Mutations at the interface of a minibinder and a bacterial HEPN domain-containing protein

The target, a bacterial HEPN domain-containing protein, had the sequence MSNLDEILTLTLKKANDKLKAAKIDLENNLYDDSASRSYYAVYHFISAILLTKELSFSSHNQTLGAFNKEFVHQGIFPKNFTKMIYQLFSARETGDYDIRSDINKEKAVQYLDNASIIVAEIHKYLTDQGFIK

The starting design, a 67-residue minibinder, had the sequence MTIEELIAIAEEMLANPGPIDADEPKYRILAEAFFESPDIDDEVQANPFSGKDFVRAYLKKLREEAQ

Backbone model:
């Protein structure tokens, strides 16, 4: 197993663990926390897939921007991923830093569903390309 | 929000020196308007994470629509 394959496999596990934690938060009416975990599941897995292009960044904007450029805009993932990722990013910013946050159950469910789709599609891509089993 | 109001916000953000803070409410306003635009998918590949590059690209589109 290559070093990259191990990193991708471990990061997938962490992304799935964060999605599980987001669902637990949602079930306990902790909608801001659920949205934040949904975002971070996607963010960290996107950071990992960028390693297949030998790209790594320390900022969220550079990381998400590079994913749009190298994957979504290349047609590897659906065009609506850009909007879904931006909505997750924006929800995390609001939930973490805005005491007037109004993330309700319906929004938190949508964020978790979208995060799950993105993680699943990236997982499928990595498997199809032979980066992970 | 009107096209003219969006143009004013974009111009203000570009006039400020330095990089755009992604947390800034005015940047969020522009990005949300962009994703609600009916013409988004036809002519401009969206990258709402590219800071001033995004604002410049969207401002150009807004000015074209205002004509």
């Amino acid at each position: 197993m290559s070093n990259l394959d191990e990193i991708l496999t471990l990061t997938l596990k962490k992304a799935n663990d964060k999605l599980k934690a987001a669902k637990i938060d949602l079930e306990n009416n902790l909608y801001d926390d659920s949205a934040s975990r949904s975002y971070y599941a996607v963010y960290h897995f996107i950071s990992a897939i960028l390693l297949t292009k030998e790209l790594s960044f320390s900022s969220h904007n550079q990381t998400l921007g590079a994913f749009n450029k190298e994957f979504v805009h290349q047609g590897i993932f659906p065009k609506n991923f850009t909007k879904m990722i931006y909505q997750l990013f924006s929800a995390r910013e609001t939930g973490d830093y805005d005491i007037r946050s109004d993330i309700n159950k319906e929004k938190a469910v949508q964020y978790l569903d979208n995060a799950s789709i993105i993680v699943a599609e990236i997982h499928k891509y990595l498997t199809d390309q032979g980066f992970i089993k | 929000m009107t096209i003219e109001e969006l143009i004013a916000i974009a111009e203000e953000m570009l006039a400020n020196p330095g990089p755009i803070d992604a947390d800034e409410p005015k940047y969020r306003i522009l990005a949300e308007a962009f994703f609600e635009s009916p013409d988004i998918d036809d002519e401009v590949q969206a990258n709402p994470f590219s800071g001033k590059d995004f604002v410049r690209a969207y401002l150009k589109k807004l000015r074209e629509e205002a004509q």

The site was mostly helical. One stretch of the target contributed Asn61, Leu64, Gly65, Asn68 and Lys69, and another ran from Lys79 to Arg92 and included Thr82, Lys83, Ile85, Tyr86 and Phe89. His73 and Tyr97 lay in loops. The binder approached this surface with its second and third helices and the loops beside them. All structures and outcomes described here were computed, and none was tested by experiment. Each mutant was compared with the baseline, meaning the best design up to that point.

The first mutant, E12K, scored about level with the starting design. Position 12 lay in the binder's first helix and had no persistent contact with the target as either glutamate or lysine, which probably explained why reversing its charge mattered so little. Elsewhere, the binder's Ala22 lost contact with the target's Phe89. The baseline was unchanged.

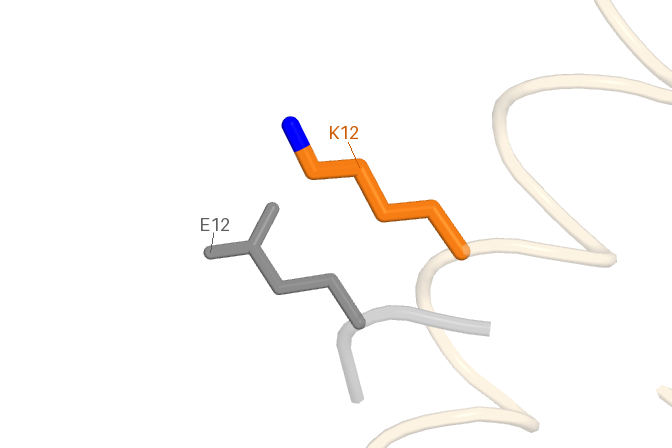
Close-up of E12K, with the old side chain in gray and the new one in orange; target residues, blue in these views, are too distant to be drawn here. These views use one predicted model apiece and draw its polar contacts as dashes; some don't hold up in repeat predictions, and the text doesn't count them.

A31N, F35L and F49L together gave a poorer predicted binder, which could not be placed on the target with confidence. In the baseline, Ala31 and Phe35 of the second helix both rested against the target's Tyr86, and Phe35 also met Thr82 and Lys83. Phe49, in the loop after the third helix, lay among the target's Asn61, Leu64, Gly65, Ile85, Tyr86 and Phe89. Removing two aromatic rings while adding a polar amide may have weakened this largely nonpolar packing, but no single mutation could be blamed. None was kept.

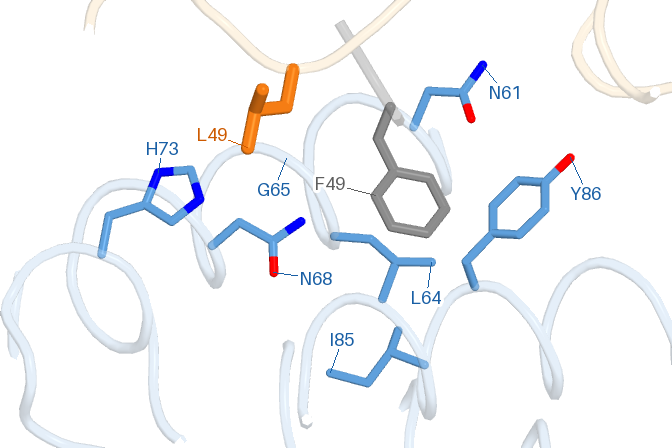
Close-up of F49L, laid onto the baseline's pose, with target residues Asn61, Leu64, Gly65, Asn68, His73, Ile85 and Tyr86.

P48T was predicted to be very helpful and became the baseline. In this binder loop, threonine lay against the target's Thr82 and Tyr86, as proline had, but the contacts around it shifted. The binder's Gln45 now touched Thr82 and made a backbone hydrogen bond to Asn68, and Phe35 made one to Lys83. Meanwhile, the binder's Asn47 lost its hydrogen bonds to Gly65 and Asn68, and Ala46 its bond to His73. Replacing proline frees the backbone and restores an amide hydrogen, so the loop may have settled more comfortably while keeping a compact side chain against the target.

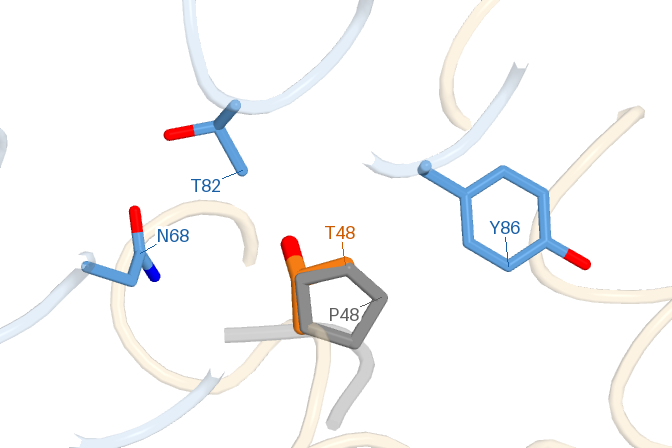
Close-up of P48T with target residues Asn68, Thr82 and Tyr86.

The combination of A22Q, F35W and D42L scored far below this baseline and was discarded. The loop residue at 22 moved from the target's Phe89 to Asn61. Tryptophan at 35 still met Thr82 and Lys83 but lost both Tyr86 and the backbone bond to Lys83. In the third helix, Asp42 had formed a salt bridge with the target's Lys79, which leucine could only lie against. Lost aromatic packing and a lost charge pair were both plausible causes, and their effects could not be separated.

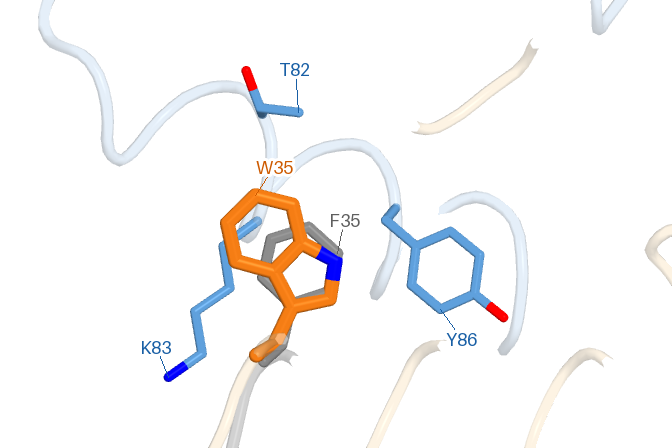
Close-up of F35W with target residues Thr82, Lys83 and Tyr86.

Q45L was predicted to be harmless but offered no gain, so the baseline stood. Leucine at this third-helix position kept the backbone hydrogen bond to the target's Asn68 and the contact with Thr82, and also reached Lys79, whose long carbon chain can support a nonpolar neighbour. The binder's Phe35 lost its bond to Lys83. The glutamine amide therefore appeared dispensable.

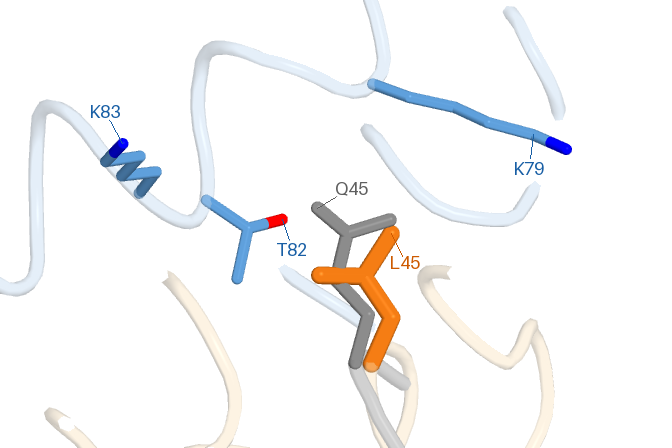
Close-up of Q45L with target residues Lys79, Thr82 and Lys83.

With F49S, the design became a far poorer predicted binder, for which no reliable binding arrangement emerged. The phenylalanine ring had bridged two helical stretches of the target, touching Leu64 and Gly65 on one and Ile85, Tyr86 and Phe89 on the other. Glycine has no side chain and leaves room for a ring, and a small polar serine presumably left that hydrophobic space unfilled. This single mutation marked Phe49 as a likely anchor, and phenylalanine was retained.

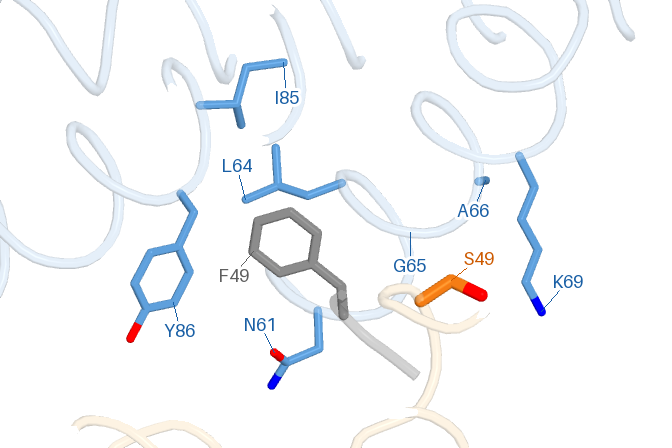
Close-up of F49S, laid onto the baseline's pose, with target residues Asn61, Leu64, Gly65, Ala66, Lys69, Ile85 and Tyr86.

A46S scored much the same as the baseline and was not adopted. Like alanine, serine in the third helix lay against the target's His73 and bonded to Asn68 through its backbone. The added hydroxyl found no new partner, and the binder's Ser50 lost its hydrogen bond to Lys69. Either small residue seemed to serve.

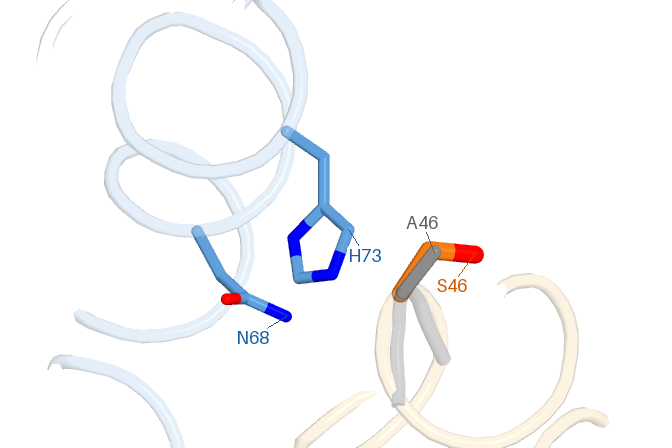
Close-up of A46S with target residues Asn68 and His73.

D21W also made little predicted difference. The binder's Asp21, in the loop before the second helix, had hydrogen-bonded to the target's Asn61, whereas tryptophan only grazed it. The binder's Ala22 and Tyr27 gained contacts with Tyr86, while Asp23 lost a salt bridge with Arg92. These shifts may have offset one another, and the large ring itself found little to cover. Aspartate stayed.

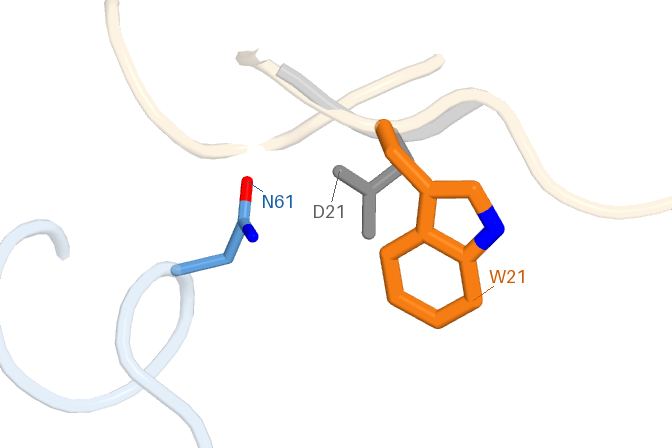
Close-up of D21W with target residue Asn61.

Q45Y was predicted to be harmful and was set aside. Tyrosine kept the backbone bond to the target's Asn68 and touched Lys79 and Thr82, just as leucine had without penalty. Elsewhere, the binder gained contacts with Tyr86 but lost hydrogen bonds to Lys83 and Lys69. The contacts offered no clear explanation, although a broad, rigid ring may have fitted less easily than glutamine or leucine.

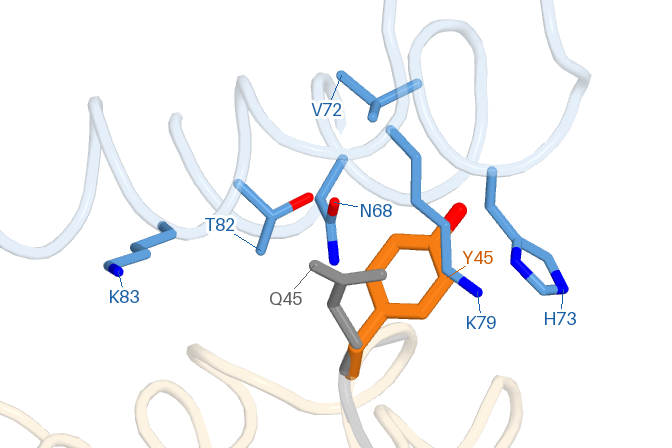
Close-up of Q45Y with target residues Asn68, Val72, His73, Lys79, Thr82 and Lys83.

A mutant carrying A22E, E32W and F35I scored far below the baseline, which remained in place. Glutamate at 22 met the target's Asn61 instead of Phe89, and the neighbouring Asp23 lost both Phe89 and its salt bridge with Arg92. In the second helix, Glu32 had only brushed Tyr86 and Ser90, whereas tryptophan lay against Gln87 and Ser90. Isoleucine at 35 kept Lys83 and Tyr86 but exchanged Thr82 for Gln87. The new packing evidently did not compensate, though the responsible mutation could not be identified.

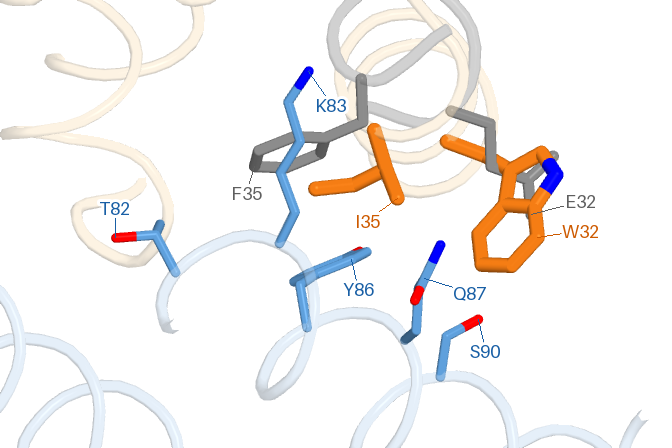
Close-up of F35I and E32W with target residues Thr82, Lys83, Tyr86, Gln87 and Ser90.

Q45I produced a poorer predicted binder and was not kept. Isoleucine made the same contacts with the target's Asn68 and Thr82 as glutamine, but unlike leucine it did not pack against Lys79, and the binder's Ser50 lost its bond to Lys69. Isoleucine branches close to the backbone and suits a helix less well than leucine, so shape may have mattered more here than hydrophobicity.

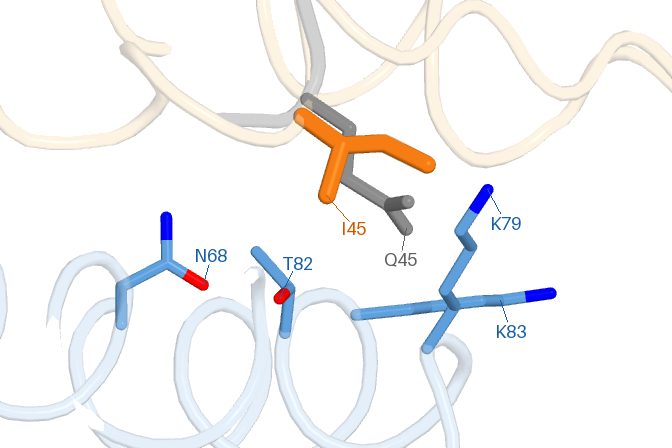
Close-up of Q45I with target residues Asn68, Lys79, Thr82 and Lys83.

S50D scored above the baseline and replaced it, joining P48T. Serine in this loop had hydrogen-bonded to the target's Lys69, and aspartate turned that contact into a salt bridge. The binder's Ala46 gained a backbone bond to the same lysine and Phe49 gained contact with Asn68, although Phe35 lost its bond to Lys83. A complementary charge beside Phe49 probably helped to hold the loop against the target.

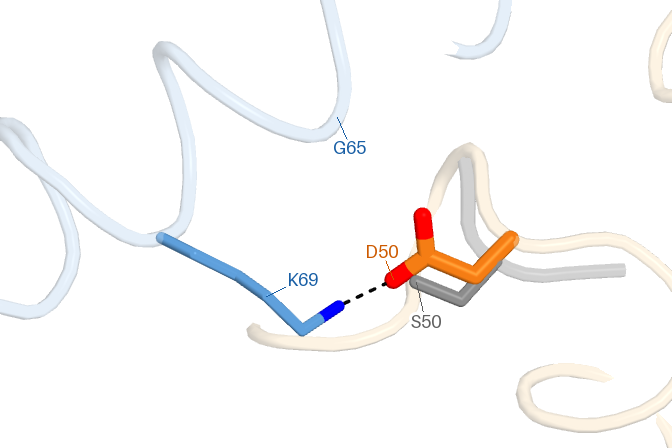
Close-up of S50D with target residues Gly65 and Lys69.

F35Y was predicted to be harmful, and phenylalanine stayed. Tyrosine still touched the target's Lys83 and Tyr86 but no longer met Thr82. Farther away, the new contacts of the binder's Ala46 with Lys69 and Phe49 with Asn68 disappeared. Since the two rings differ only by a hydroxyl, the position appeared to accommodate extra length or polarity poorly.

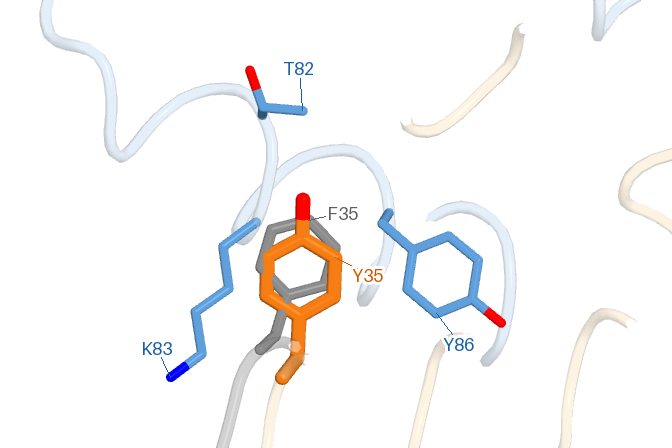
Close-up of F35Y with target residues Thr82, Lys83 and Tyr86.

T48N scored far below the baseline and was rejected. Asparagine retained the target's Thr82 but lost Tyr86, and the adjacent Phe49 shifted from Gly65 and Asn68 toward Asn61. Threonine offers a methyl group that asparagine lacks, which may have suited the tyrosine ring. Proline had also touched Tyr86 yet scored far below threonine, so the position seemed to need both nonpolar contact and a suitable backbone.

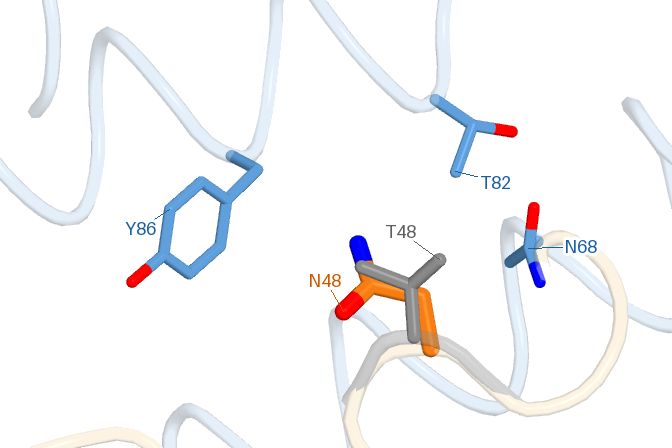
Close-up of T48N with target residues Asn68, Thr82 and Tyr86.

Together, A22P, Q45L and N47S made a better predicted binder, and all three entered the baseline. Proline at 22 kept the contact with the target's Phe89, added Asn61 and formed a backbone hydrogen bond to Tyr86, perhaps by stiffening the loop in a useful shape. Leucine at 45 gave up glutamine's hydrogen bonds to Lys79 and Thr82 but packed against both. Serine at 47, in the third helix, lost asparagine's bond to Lys69 and scarcely reached Asn68. The binder's Glu32 and Glu43 gained hydrogen bonds to Gln87 and His73, respectively, while Phe35 lost contact with Thr82. Q45L alone had been neutral on an earlier baseline, but the gain could not be assigned to any one mutation.

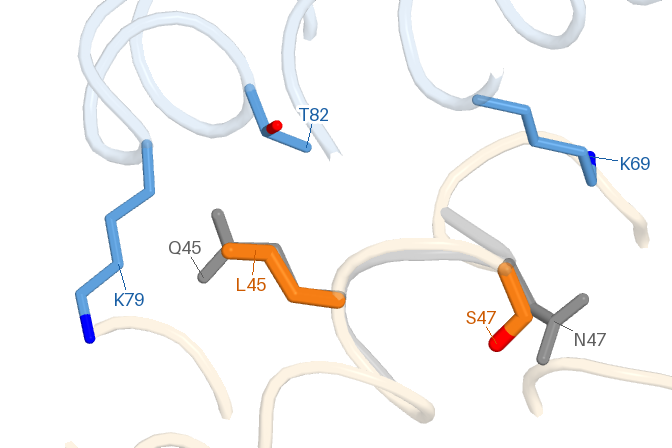
Close-up of Q45L and N47S with target residues Lys69, Lys79 and Thr82.

L45F scored below the new baseline and was dropped. Phenylalanine kept all of leucine's contacts and extended to the target's Val72 and His73, but the hydrogen bonds from the binder's Glu43 to His73 and Glu32 to Gln87 were lost. The ring may have crowded the histidine. As with tyrosine here, touching more of the target did not improve the prediction.

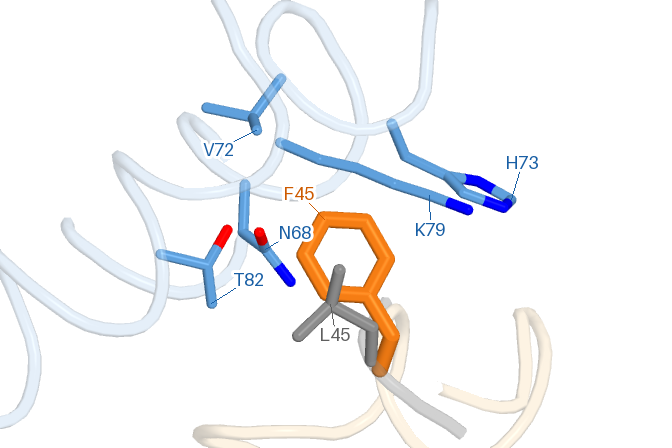
Close-up of L45F with target residues Asn68, Val72, His73, Lys79 and Thr82.

A31R was predicted to be very harmful, so alanine remained. Arginine still lay against the target's Tyr86, but the binder's Pro22 lost its contacts with Asn61 and Tyr86, and Asp23 lost Phe89. A long, charged side chain in a space that alanine had occupied probably displaced the neighbouring loop.

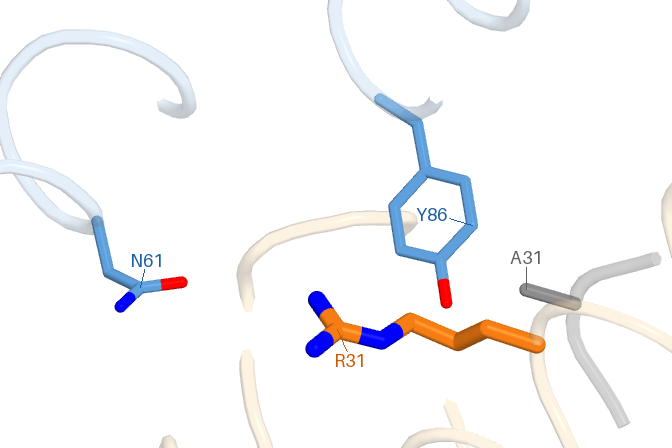
Close-up of A31R with target residues Asn61 and Tyr86.

The best design overall carried A22P, Q45L, N47S, P48T and S50D. It scored far above the starting design, its interface was predicted with confidence, and its sequence was MTIEELIAIAEEMLANPGPIDPDEPKYRILAEAFFESPDIDDEVLASTFDGKDFVRAYLKKLREEAQ

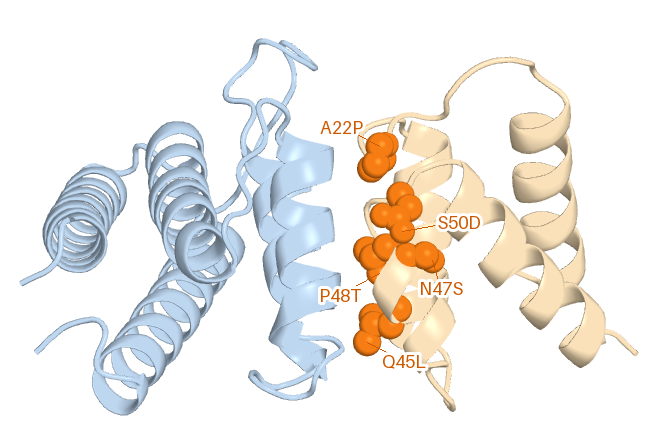
The whole final complex, with the target in pale blue, the binder in pale orange and the side chains that differ from the start as orange spheres.

Overall, the predictions favored close, largely nonpolar packing around the target's Tyr86, bordered by acidic side chains. On the binder, they favored phenylalanine at 49 to fill the space lined by Leu64, Gly65, Ile85, Tyr86 and Phe89, threonine at 48 against Thr82 and Tyr86, a small residue at 31 and phenylalanine at 35. Proline at 22 and serine at 47 were supported only in combination. Position 45 accepted glutamine or leucine, position 46 accepted alanine or serine, and the mutations at 12 and 21 mattered little. At the border, aspartate was preferred to serine at 50, opposite the target's Lys69. The binder's Asp23, Glu36 and Asp42 likewise paired with Arg92, Lys83 and Lys79, though they were never tested singly. The predictions argued against a small polar residue at 49, proline or asparagine at 48, a long charged residue at 31, tyrosine at 35, and isoleucine or an aromatic ring at 45.